User: An exposed tryptophan marks this site on a HAD family hydrolase. How does the starting minibinder meet it?

Target: MRYPPTSTALSTNLPAITTNPPSDVLLGPSLGPGSASRPSRPTAIILDLFGTLVAAPSAAERTAAAAQVAEVLSVPWTAAELALASSWRVRHDGQLRSTSDVAALLIAHCDAPASCADELERLLAQLARNRLQAEATLLQALKELRRAGCRLTLLSDASPDIAEAWSSSDLAPHFDAVMFSCRLGAVKPAPQLYSAVLKATGATPEQVLYCGDGGGDELAGAERAGMRAVLVARRGGADCLAFGETTWTGRAIPEVEALPALLSTWRER

Starting binder: MEFLIKAAKRVVEVGDKEGAIIFYLDILLSKKNPGKFISYKKGKKLAEESDIDEEEVIKEIKELYEELKK

In silico complex, binder last:
Amino acid sequence: MRYPPTSTALSTNLPAITTNPPSDVLLGPSLGPGSASRPSRPTAIILDLFGTLVAAPSAAERTAAAAQVAEVLSVPWTAAELALASSWRVRHDGQLRSTSDVAALLIAHCDAPASCADELERLLAQLARNRLQAEATLLQALKELRRAGCRLTLLSDASPDIAEAWSSSDLAPHFDAVMFSCRLGAVKPAPQLYSAVLKATGATPEQVLYCGDGGGDELAGAERAGMRAVLVARRGGADCLAFGETTWTGRAIPEVEALPALLSTWRER
Amino acid sequence: MEFLIKAAKRVVEVGDKEGAIIFYLDILLSKKNPGKFISYKKGKKLAEESDIDEEEVIKEIKELYEELKK
């Protein structure tokens, strides 16, 4: 799904550094209180989606989604699995514009009848909506960050079905800007994604904090663009991990919900 | 490529040997021609016409998966 992940279709692994201190303890504490050398608070926060704001699909969820696609198309499970796995790049890099295009691609991969298109499109839309379910505590943390003066921007490797489902999600009202790989024409860590996000925020790179689970070398990409980055340590199943994740020695937090408390220890801008 | 290898591993785990060959052929295609793929029907035809050793393919897929984990 995602590659980084998969959806039903979209997902990661941690051969890389995992943060193992207690989940309520922020790694890399700020410098002493009141010091001008404490990090300055960002004016903008860029957030990854899968594995950061919502769970990345597990292997079991990917298998179940492939089975649903196979049922709609009247093909073997393996045919649906092949279509989903082999099409990841095409679905995420801007070659497709709509959920309808994704359905047509999967139908073509599976040699299924075009008459399946409407039902498959409805399935893909439903699966996308299900993946965008966020916990109430996460939504509250987003509100707190905005009240503290941070602009929030989403940067996600996502296929068009996810992009189309976004506006009806409970997440959408909390974001000032939303950037999807399928709309920008590249996947993380391509520099053009980070440039587009910087333009959307209007902030200098030094004013930006990037938060993500590390999939697709996204944190290294953010740092190369001049942003500060924080790893959101993943607590979901290990089979959701991106294999492309590398070692990370910078700051980590256990979940986005810890971000308001972390930033409250930082210097006012 | 990561997702194709992971999916190939799951196909091996469920015991679908023909499916494993089809996935392996698509992995080889993807390495040579990124962004290209074969349909299931074409892959099945190529698998049937090929003199590919099922057990060797399964071994290769497992090795590719272990390399991903590093």
């Amino acid at each position: 799904m995602r590659y980084p992940p998969t959806s039903t279709a979209l997902s990661t692994n941690l051969p890389a550094i995992t943060t193992n201190p207690p989940s309520d303890v922020l790694l890399g504490p700020s410098l002493g209180p009141g010091s001008a050398s404490r990090p300055s608070r960002p004016t903008a926060i860029i957030l990854d989606l899968f594995g950061t704001l919502v769970a990345a699909p597990s292997a079991a969820e990917r298998t179940a989604a492939a089975a649903q696609v196979a049922e709609v198309l009247s093909v073997p499970w393996t045919a649906a699995e092949l279509a989903l796995a082999s099409s990841w790049r095409v679905r995420h890099d801007g070659q497709l514009r709509s959920t309808s295009d994704v359905a047509a691609l999967l139908i073509a991969h599976c040699d299924a009848p075009a008459s399946c298109a409407d039902e498959l499109e409805r399935l893909l839309a439903q699966l996308a909506r299900n993946r965008l379910q966020a916990e109430a505590t996460l939504l509250q943390a987003l509100k707190e960050l905005r009240r503290a003066g941070c602009r929030l921007t989403l940067l996600s490797d996502a296929s068009p079905d996810i992009a189309e489902a976004w506006s009806s999600s409970d997440l959408a009202p909390h974001f000032d800007a939303v950037m999807f790989s399928c709309r920008l024409g590249a996947v993380k860590p391509a520099p053009q994604l980070y440039s587009a996000v910087l333009k959307a925020t209007g902030a200098t790179p030094e004013q930006v904090l990037y938060c993500g689970d590390g999939g697709g070398d996204e944190l290294a990409g953010a740092e190369r663009a001049g942003m500060r980055a924080v790893l959101v340590a993943r607590r979901g199943g290990a089979d959701c991990l991106a294999f492309g994740e590398t070692t990370w020695t910078g700051r980590a937090i256990p979940e986005v919900e810890a971000l308001p408390a972390l930033l409250s220890t930082w210097r006012e801008r | 490529m990561e997702f194709l290898i992971k999916a190939a591993k799951r196909v091996v785990e469920v015991g679908d040997k023909e499916g494993a060959i089809i996935f392996y052929l698509d992995i080889l295609l993807s390495k040579k021609n990124p962004g290209k793929f074969i349909s299931y029907k074409k892959g099945k035809k190529l698998a049937e016409e090929s003199d590919i050793d099922e057990e060797e393919v399964i071994k290769e897929i497992k090795e590719l998966y272990e390399e991903l984990k590093k």

Advisor: All structures and outcomes here are computed, not measured, so real binding may differ. The binder's first helix rests Val11 and Val14 against that tryptophan, target Trp77. Binder Phe23 covers target Thr78, Glu81 and Leu82, with binder Tyr40 alongside. Each candidate is compared with the template, the best design so far.

User: What does V11T do in helix 1?

Advisor: It is expected to reduce affinity greatly. Threonine replaces a methyl with a hydroxyl but still touches target Trp77. Contacts with target Leu105 and Phe243 are lost elsewhere, though these do not clearly explain so large a drop.

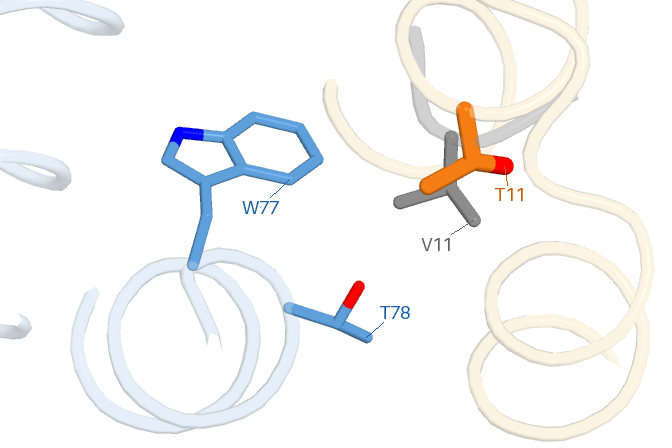
V11T beside target Trp77 and Thr78, with the old side chain gray, the new one orange and target residues blue. The close-ups each come from a single predicted structure, whose polar contacts are dashed; the description keeps to bonds found in a majority of the models.

User: And V11H?

Advisor: Predicted affinity is about unchanged. Histidine keeps the contact with target Trp77 and hydrogen-bonds to target Glu81, perhaps offsetting hydrogen bonds lost elsewhere to target Thr78 and His109. Polarity alone therefore seems not to explain threonine's result. The template stays.

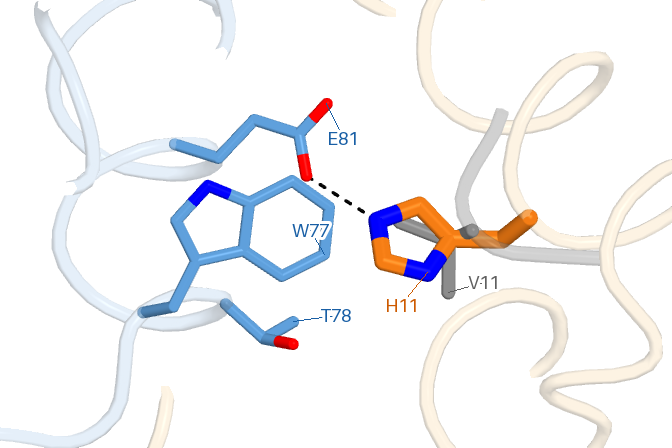
V11H with target Trp77, Thr78 and Glu81.

User: What about F3E in helix 1 with Y40L in helix 3?

Advisor: This is a far poorer predicted binder. Glutamate forms a salt bridge with target Arg62 but abandons the target's N-terminal residues. Leucine retains only target Ala79 from tyrosine's broad patch, and the binder shifts. Losing either ring could be responsible.

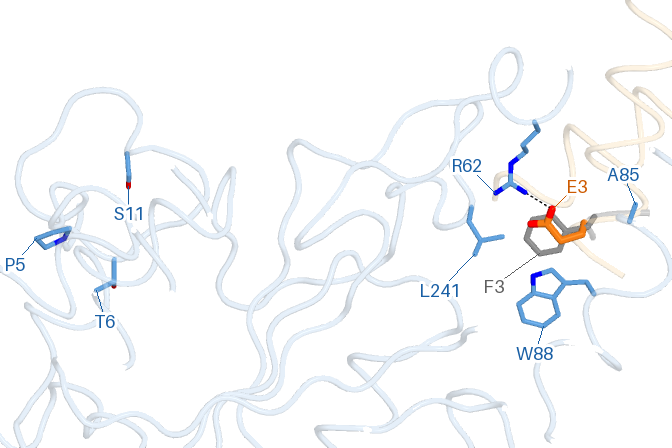
F3E near target Arg62, Ala85 and Trp88.

User: How does F3W fare?

Advisor: Expected affinity holds steady, so the template stands. Tryptophan stays against target Trp88 and trades the target's N-terminal residues for its Arg62, suggesting that those N-terminal contacts are replaceable.

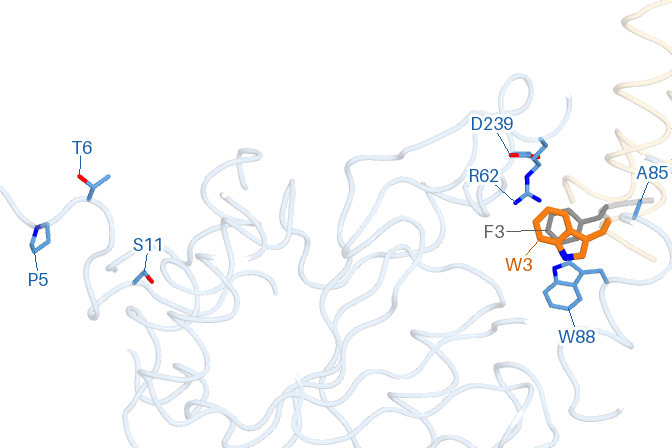
F3W near target Arg62, Ala85 and Trp88.

User: And E2L in helix 1 with I22L in helix 2?

Advisor: The candidate is a comparable predicted binder and is not kept. Binder Leu2 lies against target Phe243 as glutamate did, while position 22 still only grazes target Leu82.

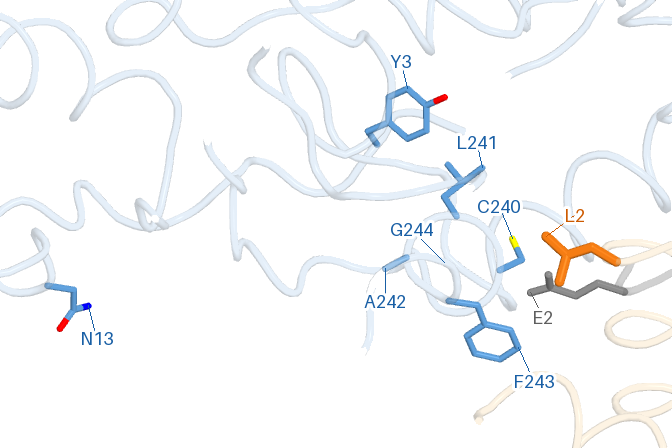
E2L near target Leu241 and Phe243.

User: What happens with V14K in helix 1?

Advisor: It is expected to enhance affinity, and this candidate becomes the template. Lysine contacts target Trp77, as valine did, while the binder repositions. Its long chain and positive charge may suit the aromatic face, though that is an inference.

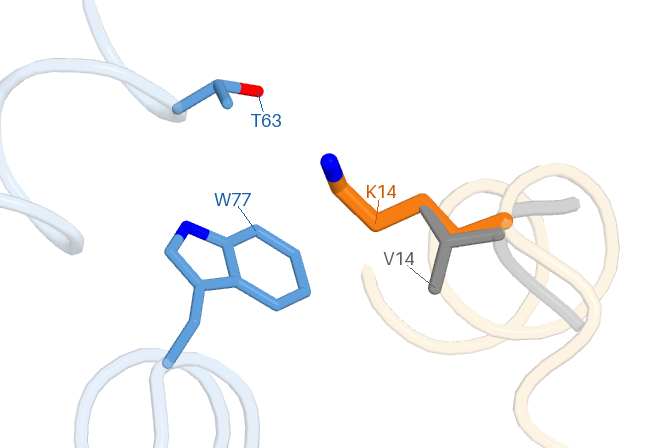
V14K beside target Thr63 and Trp77.

User: What of E67H in helix 4?

Advisor: Predicted binding is much the same, leaving the template in place. The binder moves, but neither glutamate nor histidine makes a lasting target contact here.

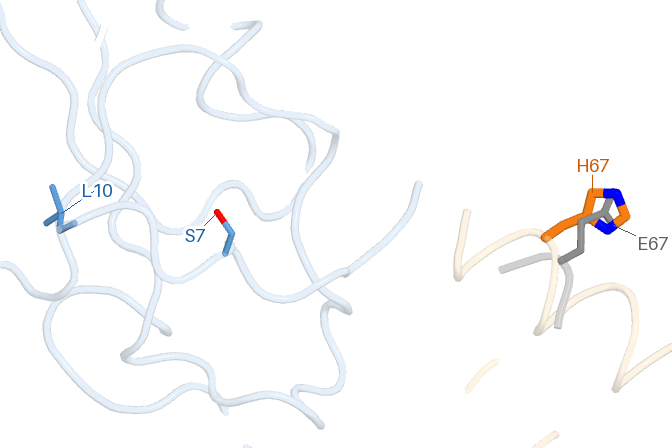
E67H with target Ser7 and Leu10.

User: And D26N in helix 2?

Advisor: This gives a better predicted binder and joins V14K in the template. Both side chains lie against target Leu82, where a neutral amide may be easier to bury than a charge. The binder also shifts, taking its Tyr40 off that leucine.

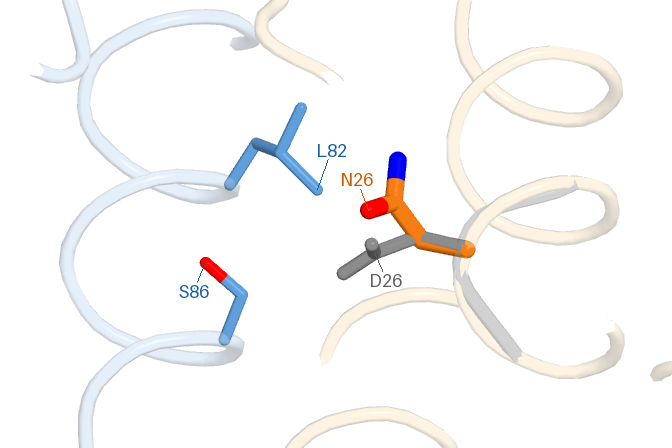
D26N beside target Leu82 and Ser86.

User: How about K14I with Y40M?

Advisor: The pair is expected to reduce affinity. Isoleucine still meets target Trp77, without the charge. Methionine exchanges target Pro76 for Leu82, and binder Asp16 loses its hydrogen bond to target Thr78. Neither mutation can be singled out.

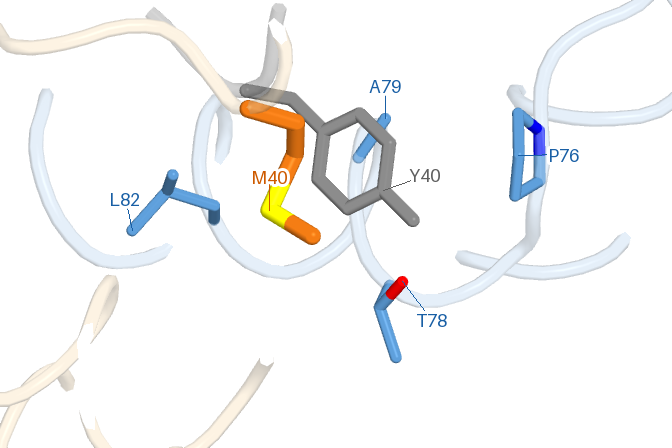
Y40M with target Pro76, Thr78, Ala79 and Leu82.

User: What does I22P do?

Advisor: It makes a poorer predicted binder. The position still just brushes target Leu82, but proline lacks a backbone hydrogen-bond donor and may distort helix 2. The binder resettles, parting its Tyr40 from target Pro76 and breaking the bond from its Asp16 to target Thr78.

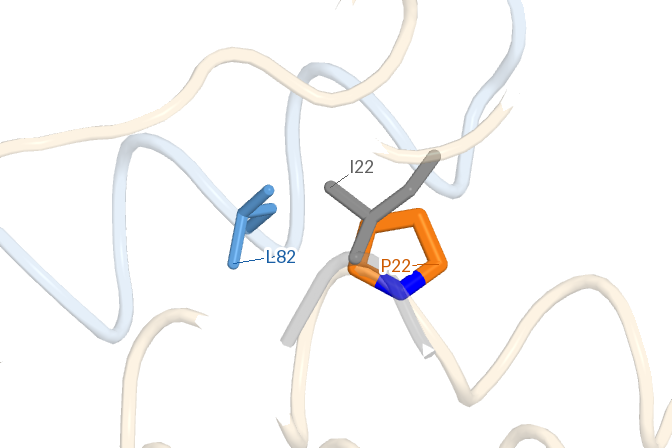
I22P near target Leu82.

User: And F37S, in the loop before helix 3?

Advisor: Little change in affinity is expected, and the template keeps phenylalanine. Serine replaces the ring's packing against target His109 with a hydrogen bond, apparently an even trade.

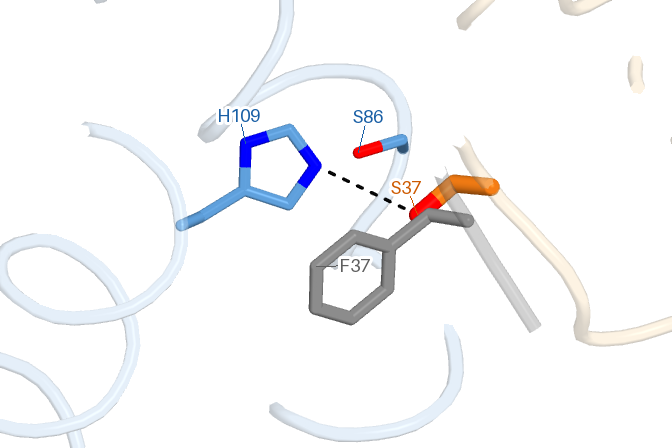
F37S beside target Ser86 and His109.

User: What about its neighbour, I38Y?

Advisor: Predicted affinity stays roughly level, so it is not carried forward. Isoleucine skims target Leu82, and tyrosine adds only a glancing touch of target His109. Nearby binder residues gain contacts as the binder shifts, without evident benefit.

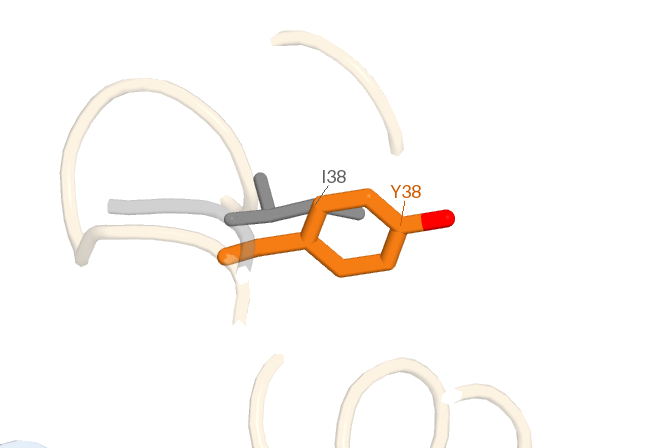
I38Y, with no target residue close enough to be drawn.

User: How does Y40R fare?

Advisor: A large reduction in affinity is expected. Arginine hydrogen-bonds to target Thr78 and keeps target Ala79, but leaves target Pro76. The binder moves, and its Asp16 loses the bond to that threonine. A flat ring probably fits this patch better than a flexible, charged chain.

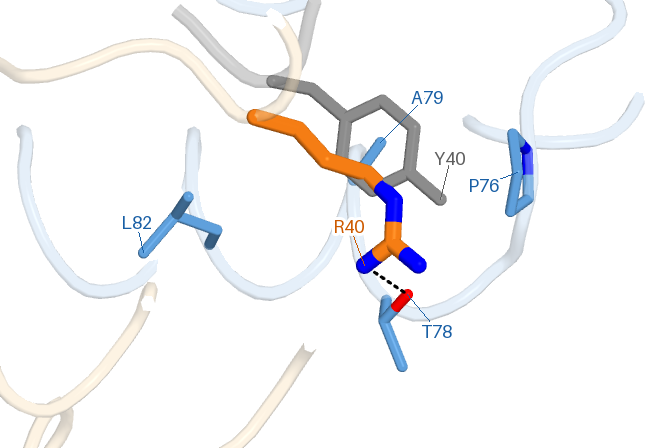
Y40R with target Pro76, Thr78, Ala79 and Leu82.

User: And G19Y in helix 2 with I38L?

Advisor: Together they give a much poorer predicted binder. Tyrosine presses on target Thr78 and Ala79 where glycine hardly reached, and binder Leu38 gains a backbone hydrogen bond to target His109. However, binder Val11 leaves target Trp77, and binder Asp16 and Phe23 lose target Thr78. The new ring may wedge the surfaces apart, though its effect is not isolated.

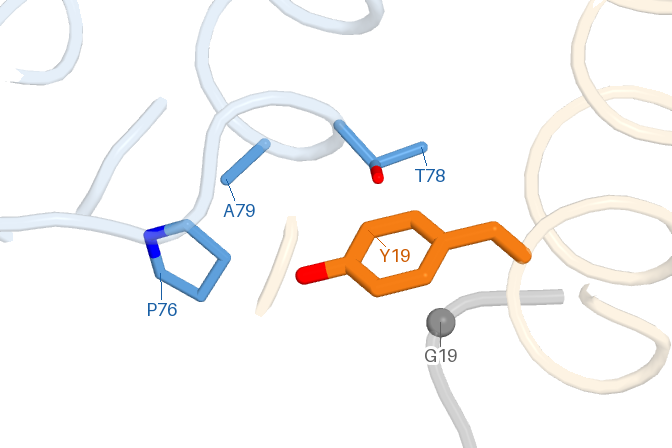
G19Y near target Pro76, Thr78 and Ala79.

User: What about K6A in helix 1 with S39K in the loop?

Advisor: This candidate is expected to enhance affinity and becomes the template. Where serine made only faint contact, lysine forms a salt bridge with target Asp111, lies along target His109 and hydrogen-bonds to the backbone of target Ala108. Binder Ala6 grazes target Leu241 and Phe243, replacing a lysine with no stable contact. The new charge pair is a plausible cause, but either mutation may contribute.

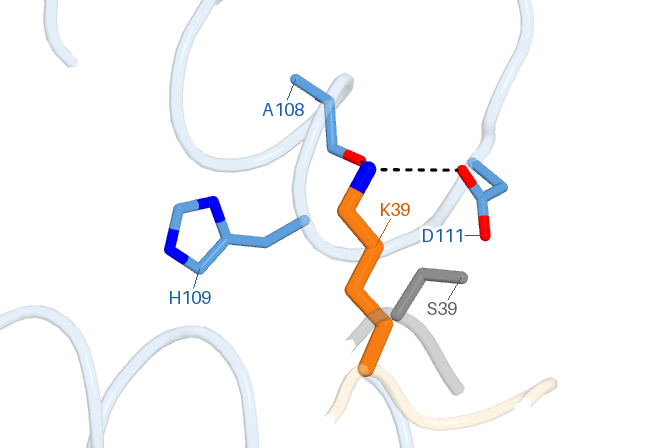
S39K with target Ala108, His109 and Asp111.

User: And F3V with Y40V?

Advisor: Predicted affinity falls sharply, and no reliable bound arrangement emerges. In the template, these rings cover target Trp88 and the patch around target Pro76. Valines may be too short to replace them.

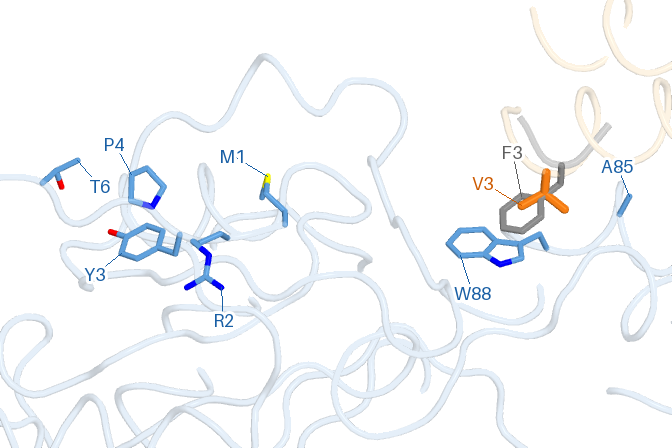
F3V near target Tyr3, Ala85 and Trp88.

User: Which design comes out best overall?

Advisor: The template carrying K6A, V14K, D26N and S39K is a far better predicted binder than the start, with a confidently modelled interface.

Final binder: MEFLIAAAKRVVEKGDKEGAIIFYLNILLSKKNPGKFIKYKKGKKLAEESDIDEEEVIKEIKELYEELKK

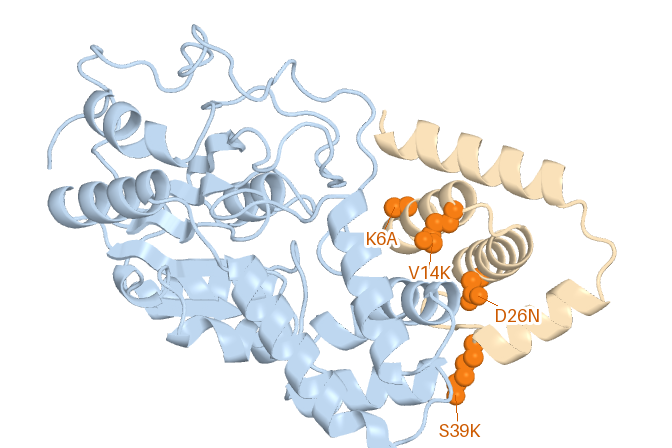
The final complex, with the target pale blue, the binder pale orange and side chains that differ from the start as orange spheres.

User: So what does this target want from a binder?

Advisor: The predictions favor close packing along the target helix that begins at Trp77. Against that tryptophan, they favor lysine at binder position 14 and valine or histidine, but not threonine, at 11. Target Leu82 is better matched by asparagine than aspartate at binder position 26, and target Pro76, Thr78 and Ala79 by tyrosine at 40. Phenylalanine or tryptophan serves at binder position 3, against target Trp88. Lysine at binder position 39, facing target Asp111, is favored together with alanine at 6.

Binder Phe23 sits centrally, Arg10 pairs with target Glu81, and binder Asp16 bonds to target Thr78, although none is tested by mutation. Binder positions 2, 37, 38 and 67 tolerate some change. The predictions disfavor replacing binder Tyr40, putting proline at 22 and, less certainly, adding bulk at 19.